Side-chain substitutions in an antibody Fv against an XRE family regulator

The target, an XRE family transcriptional regulator from Limosilactobacillus reuteri: MSKISNYLRNRRKELNMNQTQVAKQIKTSNRAISRHESGKRIPKLEALLEYSKIYHVSIYKLVDLRIEDIKEGETNDVNKNS

The starting Fv: VH: QVQLQESGPGLVKPSETLSLTCTVSGFSISRSFWHWVRQAPGKGLEWLGVIIFGELVAYNTPFTSRLTISVDTSKNQFSLKLSSVTAADTAVYYCARSYNYNDSHWGQGTLVTVSS VL: EIVLTQSPDFQSVTPKEKVTITCRASQSVDNYLHWYQQKPDQSPKLLIKHASTLASGIPSRFSGSGSGTDFTLTINSLEAEDAATYYCQQSNLLPFTFGQGTKLEIK

A model of the two together, with the target as the first chain:
Amino acid sequence: MSKISNYLRNRRKELNMNQTQVAKQIKTSNRAISRHESGKRIPKLEALLEYSKIYHVSIYKLVDLRIEDIKEGETNDVNKNS
Amino acid sequence: QVQLQESGPGLVKPSETLSLTCTVSGFSISRSFWHWVRQAPGKGLEWLGVIIFGELVAYNTPFTSRLTISVDTSKNQFSLKLSSVTAADTAVYYCARSYNYNDSHWGQGTLVTVSS
Amino acid sequence: EIVLTQSPDFQSVTPKEKVTITCRASQSVDNYLHWYQQKPDQSPKLLIKHASTLASGIPSRFSGSGSGTDFTLTINSLEAEDAATYYCQQSNLLPFTFGQGTKLEIK
Repeated sequence: MSKISNYLRNRRKELNMNQTQVAKQIKTSNRAISRHESGKRIPKLEALLEYSKIYHVSIYKLVDLRIEDIKEGETNDVNKNS
Repeated sequence: QVQLQESGPGLVKPSETLSLTCTVSGFSISRSFWHWVRQAPGKGLEWLGVIIFGELVAYNTPFTSRLTISVDTSKNQFSLKLSSVTAADTAVYYCARSYNYNDSHWGQGTLVTVSS
Repeated sequence: EIVLTQSPDFQSVTPKEKVTITCRASQSVDNYLHWYQQKPDQSPKLLIKHASTLASGIPSRFSGSGSGTDFTLTINSLEAEDAATYYCQQSNLLPFTFGQGTKLEIK
């Protein structure tokens, strides 16, 4: 189970929200939320910004967890963009 | 070592567009968080906006209608455009990098004066 | 938007004394609160990251504490070179914000 997926699921539960409530607030499908929380899909940056707003957590925290799951370094990202 | 340098005209007429470019060396612009911050003479620091990983942009609320932050990855640069300027937009403009605050780098800053 | 209020706005201090500067956030910023030092005609310089972690190359006389809404920057034995303006900055929620600044002078 990925670090971002565990964090998102746990934070939702801490806020006493179900997946339908989250999907409605960030205007996406229940399936998308479920896939983020099960680790079947790593959330895109745009989705992380919405989670940051709704869950009241730093975008830096969410980006860090995403990067740890991808396990890409700065060198790999530079090569991708060169 | 990562270096940032602001460039652009130091004098802009009222109602025109203020345009600045930050040139980055030693690190890819498509990674990290890249900020614009300004400081009016004798005043505090004001955060303007950020471009995240070369793609996602967020602006400070008062500037959402006037400010555009963009990137040119081929030149490793990101830019600021502020439209409809007034004397209140006179400030030193800084570009900065912060990635988890493990690395914090700032440009030297460039003064832009809005005057007739 | 999260408002950061620093106290005091200005302080004149004798060398070797302890200096305390506070920053209060209008809502929780967890530990996403950072301290910057800015000397005249210079860019801001990061001192403390994530409330209490000393940035690289910063002297150990600087320290930070707090979490949530109440934060403190401490200079344990003031040196002449510490005369500057100090800012807190939060990176918990967009838009990011700075405190109004605290100007520190040497007597």

The site on the target was mostly helical. It combined nonpolar L45, L49, I59, V63 and I67 with aromatic Y60 and polar or charged E46, S52, K61 and D64, while H56, V57 and S58 lay in a loop. Antibody residues are marked VH or VL, and unmarked residues belong to the target. Numbering is sequential along each chain.

All structures and binding outcomes here were computed, and none was checked by experiment. Each mutant was made from, and compared with, the best design up to that point, called the parent.

1. VH R31E was predicted to leave the Fv about as potent a binder as the parent. This CDR-H1 position made no lasting target contact with either side chain, which may explain why reversing its charge mattered little. VL N92 gained a hydrogen bond to the backbone of S58, but the parent was retained.

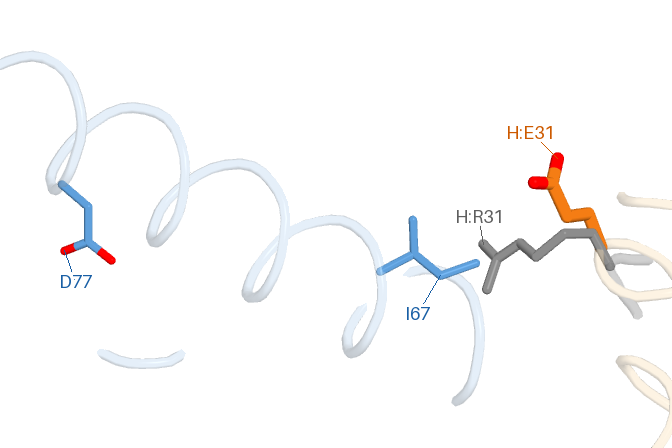
VH R31E with target I67 and D77, showing the old side chain in gray, the new one in orange and target residues in blue. Only one of the repeated predictions is pictured each time, with dashes for its possible hydrogen bonds; the description keeps to bonds found in a majority of the models.

2. For VH R31T/L56V, the predicted outcome was a gain of affinity. VH T31 stayed off the target, and the smaller valine in CDR-H2 lay against L45, E46 and L49 as leucine had. Elsewhere, VH S98 gained a backbone hydrogen bond to Y60. The unchanged local contacts did not explain the gain, and neither substitution could be credited alone. This mutant became the parent.

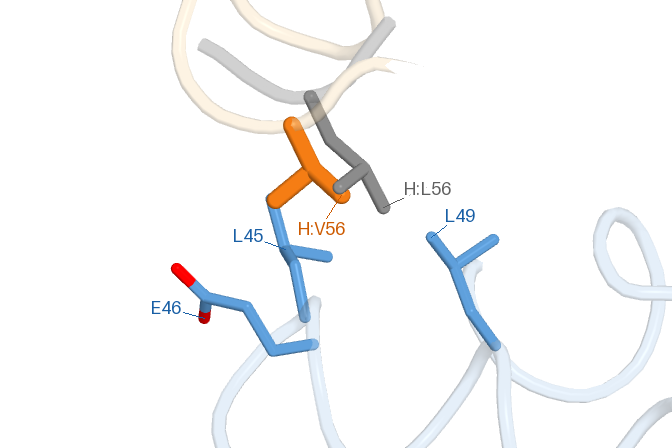
VH L56V with target L45, E46 and L49.

3. Adding VH N100V was expected to make binding no different. In the parent, this CDR-H3 asparagine only grazed Y60 and D64, whereas valine rested against both. However, Y60 lost its backbone hydrogen bond with VH S98 and its contact with VH Y101, possibly offsetting the new packing. The substitution was dropped.

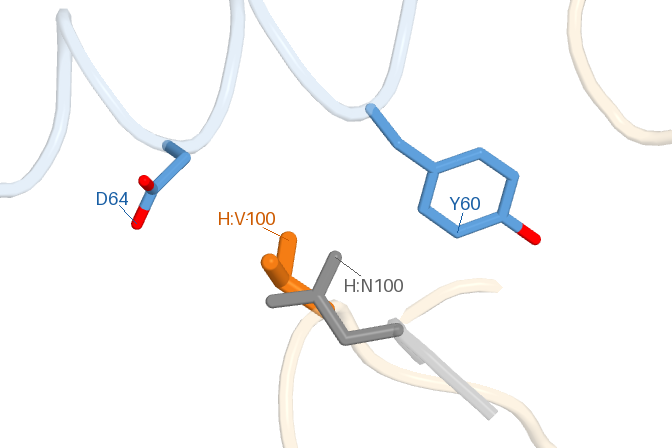
VH N100V with target Y60 and D64.

4. VH F33N rendered the Fv a far weaker binder in the prediction. The CDR-H1 phenylalanine had spanned I59, Y60 and V63, but asparagine reached only Y60. Hydrogen bonds from VH S98 to Y60 and from VH Y99 to D64 also disappeared. A small polar amide probably could not cover this hydrophobic patch as a ring did, and the parent stood.

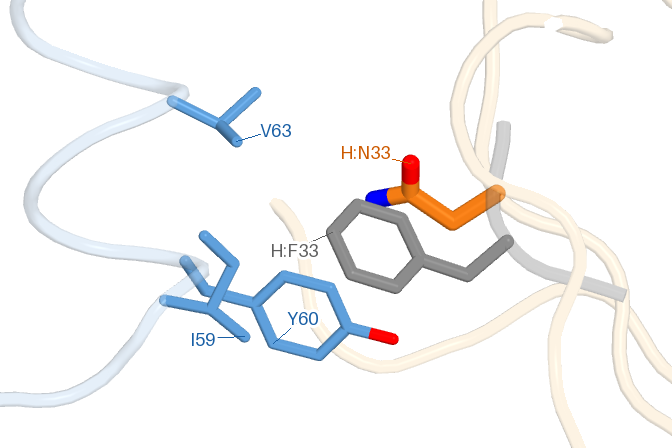
VH F33N with target I59, Y60 and V63.

5. For VH F53L/V56L, the computed outcome was essentially unchanged affinity. In CDR-H2, VH L53 kept the phenylalanine's contacts with L45 and V63 but fell short of I67, while VH L56 met the same residues as valine. The reach to I67 thus seemed dispensable in this pairing. Neither substitution was kept.

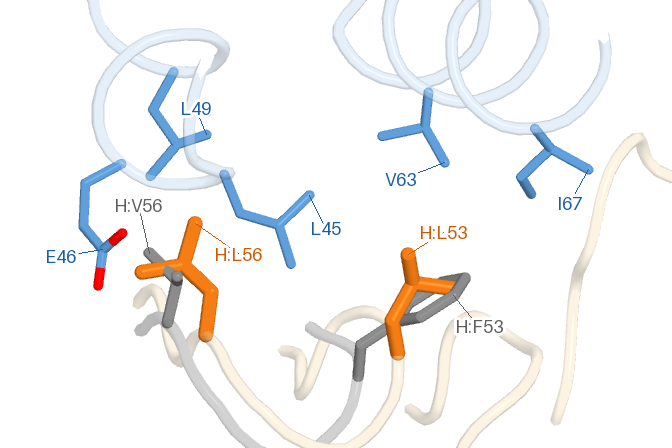
VH F53L/V56L with target L45, E46, L49, V63 and I67.

6. Introducing VH H35F/F53I was expected to weaken binding. VH position 35, in CDR-H1, only brushed Y60 before and after, although phenylalanine removed its capacity for side-chain hydrogen bonding. VH I53 held L45 but lost both V63 and I67. Poorer hydrophobic coverage was a plausible cause, but the two effects could not be separated. The mutant was discarded.

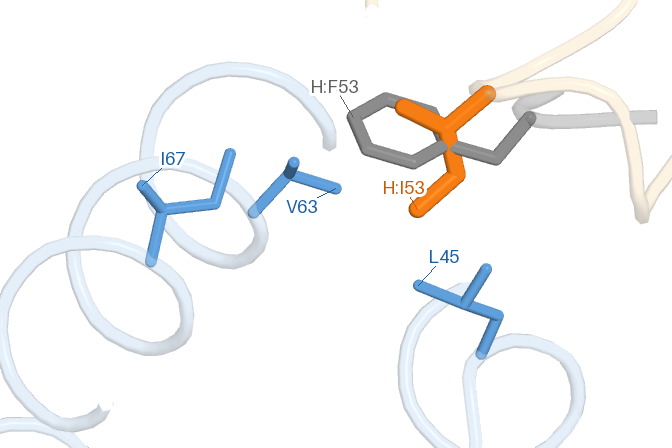
VH F53I with target L45, V63 and I67.

7. VL N92Q was predicted to make the Fv a more potent binder than the parent. The CDR-L3 asparagine had skimmed S52 and the stretch from H56 to I59. Glutamine settled against H56 and V57 and hydrogen-bonded to the H56 backbone. Its extra methylene probably brought the same amide chemistry within reach of the target loop. This mutant became the parent.

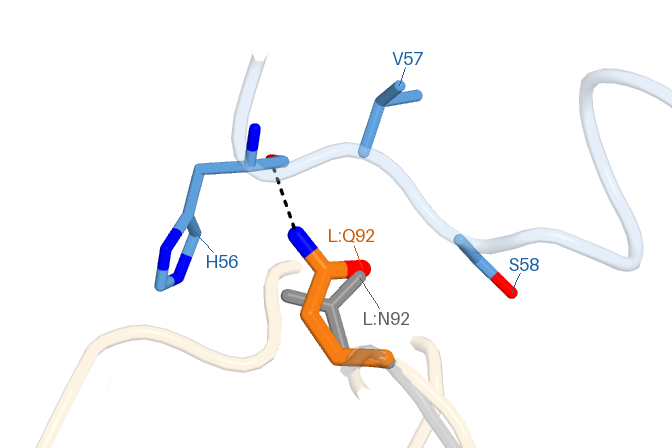
VL N92Q with target H56, V57 and S58.

8. For VH I52L, the prediction was no appreciable change in affinity. Isoleucine in CDR-H2 had made glancing contact with L45, L49 and I59, and leucine packed more fully against I59. Meanwhile, VH F53 lost I67 and VH Y101 lost Y60, suggesting that packing had merely been redistributed. Isoleucine stayed.

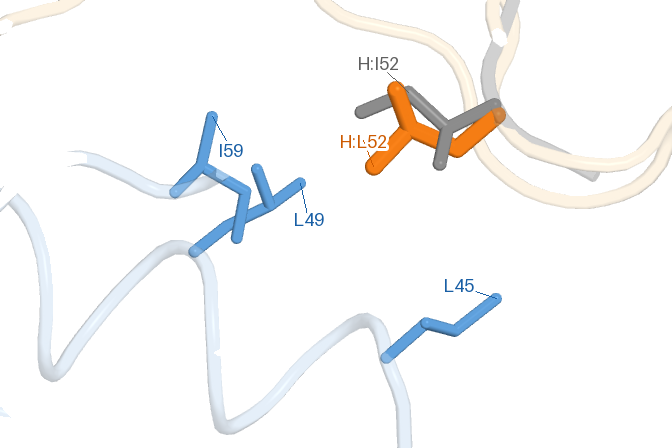
VH I52L with target L45, L49 and I59.

9. Adding VH N102D was expected to leave binding much as it was. Neither the amide nor the acid at this CDR-H3 position engaged the target consistently, so the new charge had no evident partner there. The parent was kept.

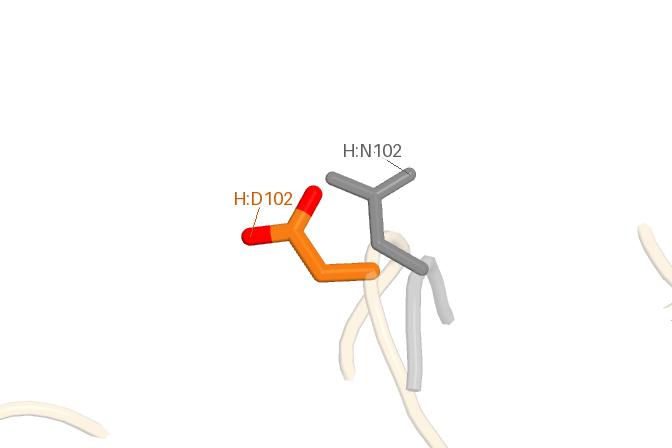
VH N102D, with no target residue near enough to be drawn.

10. VH S98D rendered the Fv a stronger binder in the model. The CDR-H3 serine already hydrogen-bonded to Y60. Aspartate did so too and also packed against it, as did nearby VH N100. A carboxylate is a good acceptor for a tyrosine hydroxyl, and the larger side chain may have enclosed Y60 more snugly. The substitution was carried forward.

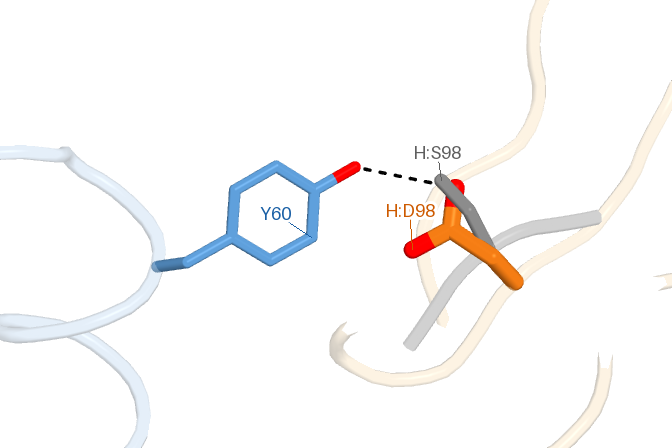
VH S98D with target Y60.

11. For VH F33Y, the predicted affinity was about that of the parent. Tyrosine preserved the packing against Y60 and V63, though not I59. Set beside the asparagine mutant, this suggested that a bulky ring mattered here and that an added hydroxyl was tolerated. Phenylalanine was retained.

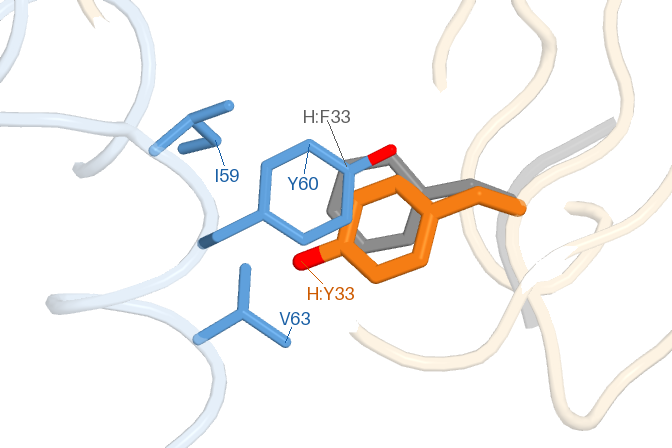
VH F33Y with target I59, Y60 and V63.

12. Introducing VL Y32D was expected to loosen binding. The CDR-L1 tyrosine had leaned on S58, which aspartate scarcely reached. Packing was also lost between VH E55 and L45, VH D98 and Y60, and VL F96 and I59. The ring may therefore have helped seat the whole Fv, and it stayed in the parent.

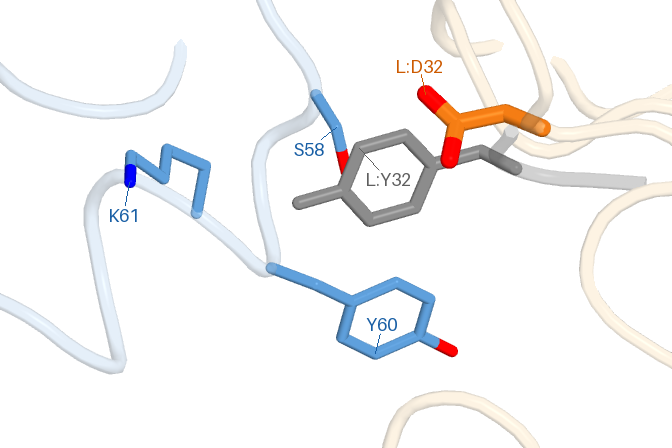
VL Y32D with target S58, Y60 and K61.

13. VH Y101T was predicted to leave binding potency about level with the parent's. Threonine in CDR-H3 gave up the tyrosine's contact with Y60, and VH N100 lost its packing there too. VH Y99 gained contact with V63 and a hydrogen bond to D64, perhaps in compensation. The substitution was not adopted.

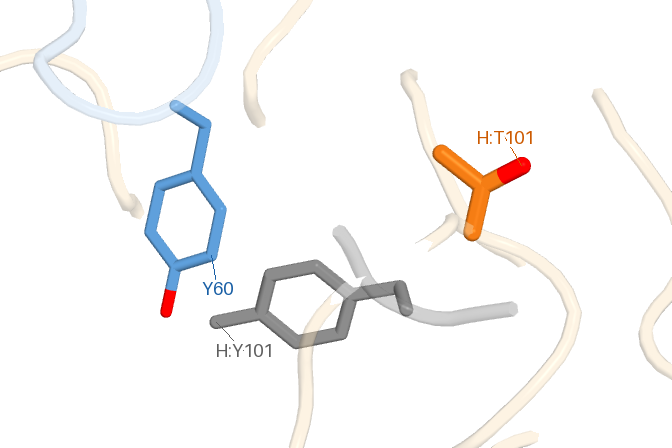
VH Y101T with target Y60.

14. For VH V56L/Y101K, the modelled outcome was no real change in affinity. VH L56 again covered L45, E46 and L49, while lysine traded the tyrosine's packing against Y60 for a salt bridge with E68. VH Y99 gained a hydrogen bond to D64, VL Q92 met S58, and VL L94 met L49. These new contacts brought no clear net benefit, and the parent remained.

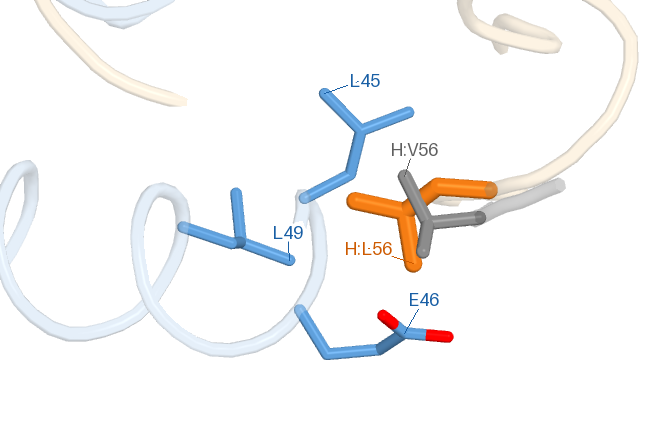
VH V56L with target L45, E46 and L49.

15. Adding VH V57E was expected to make little difference to binding. Both valine and glutamate at this CDR-H2 position had only marginal contact with L49, probably too little for the charge to matter. The substitution was left out.

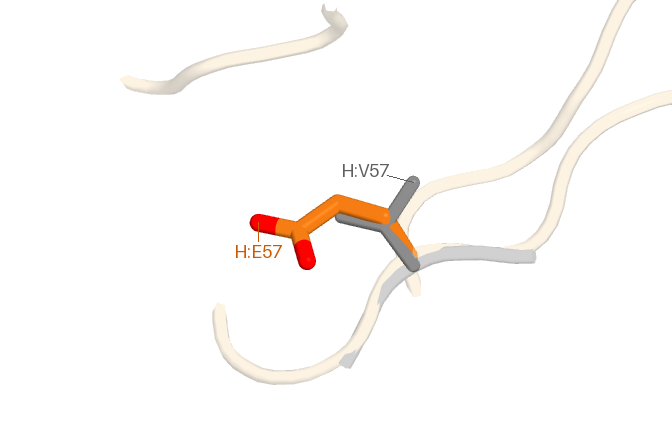
VH V57E, with no target residue close enough to be shown.

The best design was mutant 10, which carried VH R31T/L56V/S98D and VL N92Q. It was predicted to bind far better than the starting Fv, and its interface was modelled with confidence.

Its sequence: VH: QVQLQESGPGLVKPSETLSLTCTVSGFSISTSFWHWVRQAPGKGLEWLGVIIFGEVVAYNTPFTSRLTISVDTSKNQFSLKLSSVTAADTAVYYCARDYNYNDSHWGQGTLVTVSS VL: EIVLTQSPDFQSVTPKEKVTITCRASQSVDNYLHWYQQKPDQSPKLLIKHASTLASGIPSRFSGSGSGTDFTLTINSLEAEDAATYYCQQSQLLPFTFGQGTKLEIK

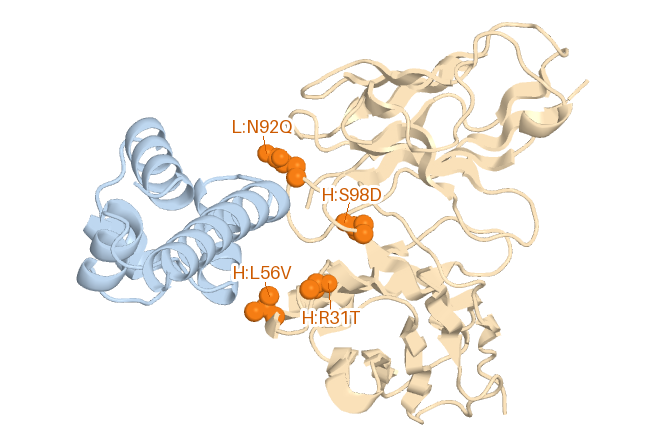
The final complex, with the target in pale blue, the Fv in pale orange and side chains that differ from the start as orange spheres.

The predictions favored a binder that surrounded target Y60 and covered the hydrophobic surface beside it. That meant an aromatic ring at VH 33, either phenylalanine or tyrosine, and aspartate at VH 98 for both hydrogen bonding and packing. In the best design, VH H35 also hydrogen-bonded to Y60, with VH N100, VH Y101, VL S91 and VL F96 packed around it. Nonpolar side chains at VH 53 and VH 56 covered L45, L49, V63 and I67. At the target loop, the predictions preferred glutamine at VL 92 to reach the H56 backbone and tyrosine at VL 32 against S58.

They disfavored small polar replacements for the rings at VH 33 and VL 32, as well as the VH H35F/F53I pair. Acids at the peripheral VH positions 31, 57 and 102 offered no predicted advantage, nor did substitutions that gained one contact while giving up another.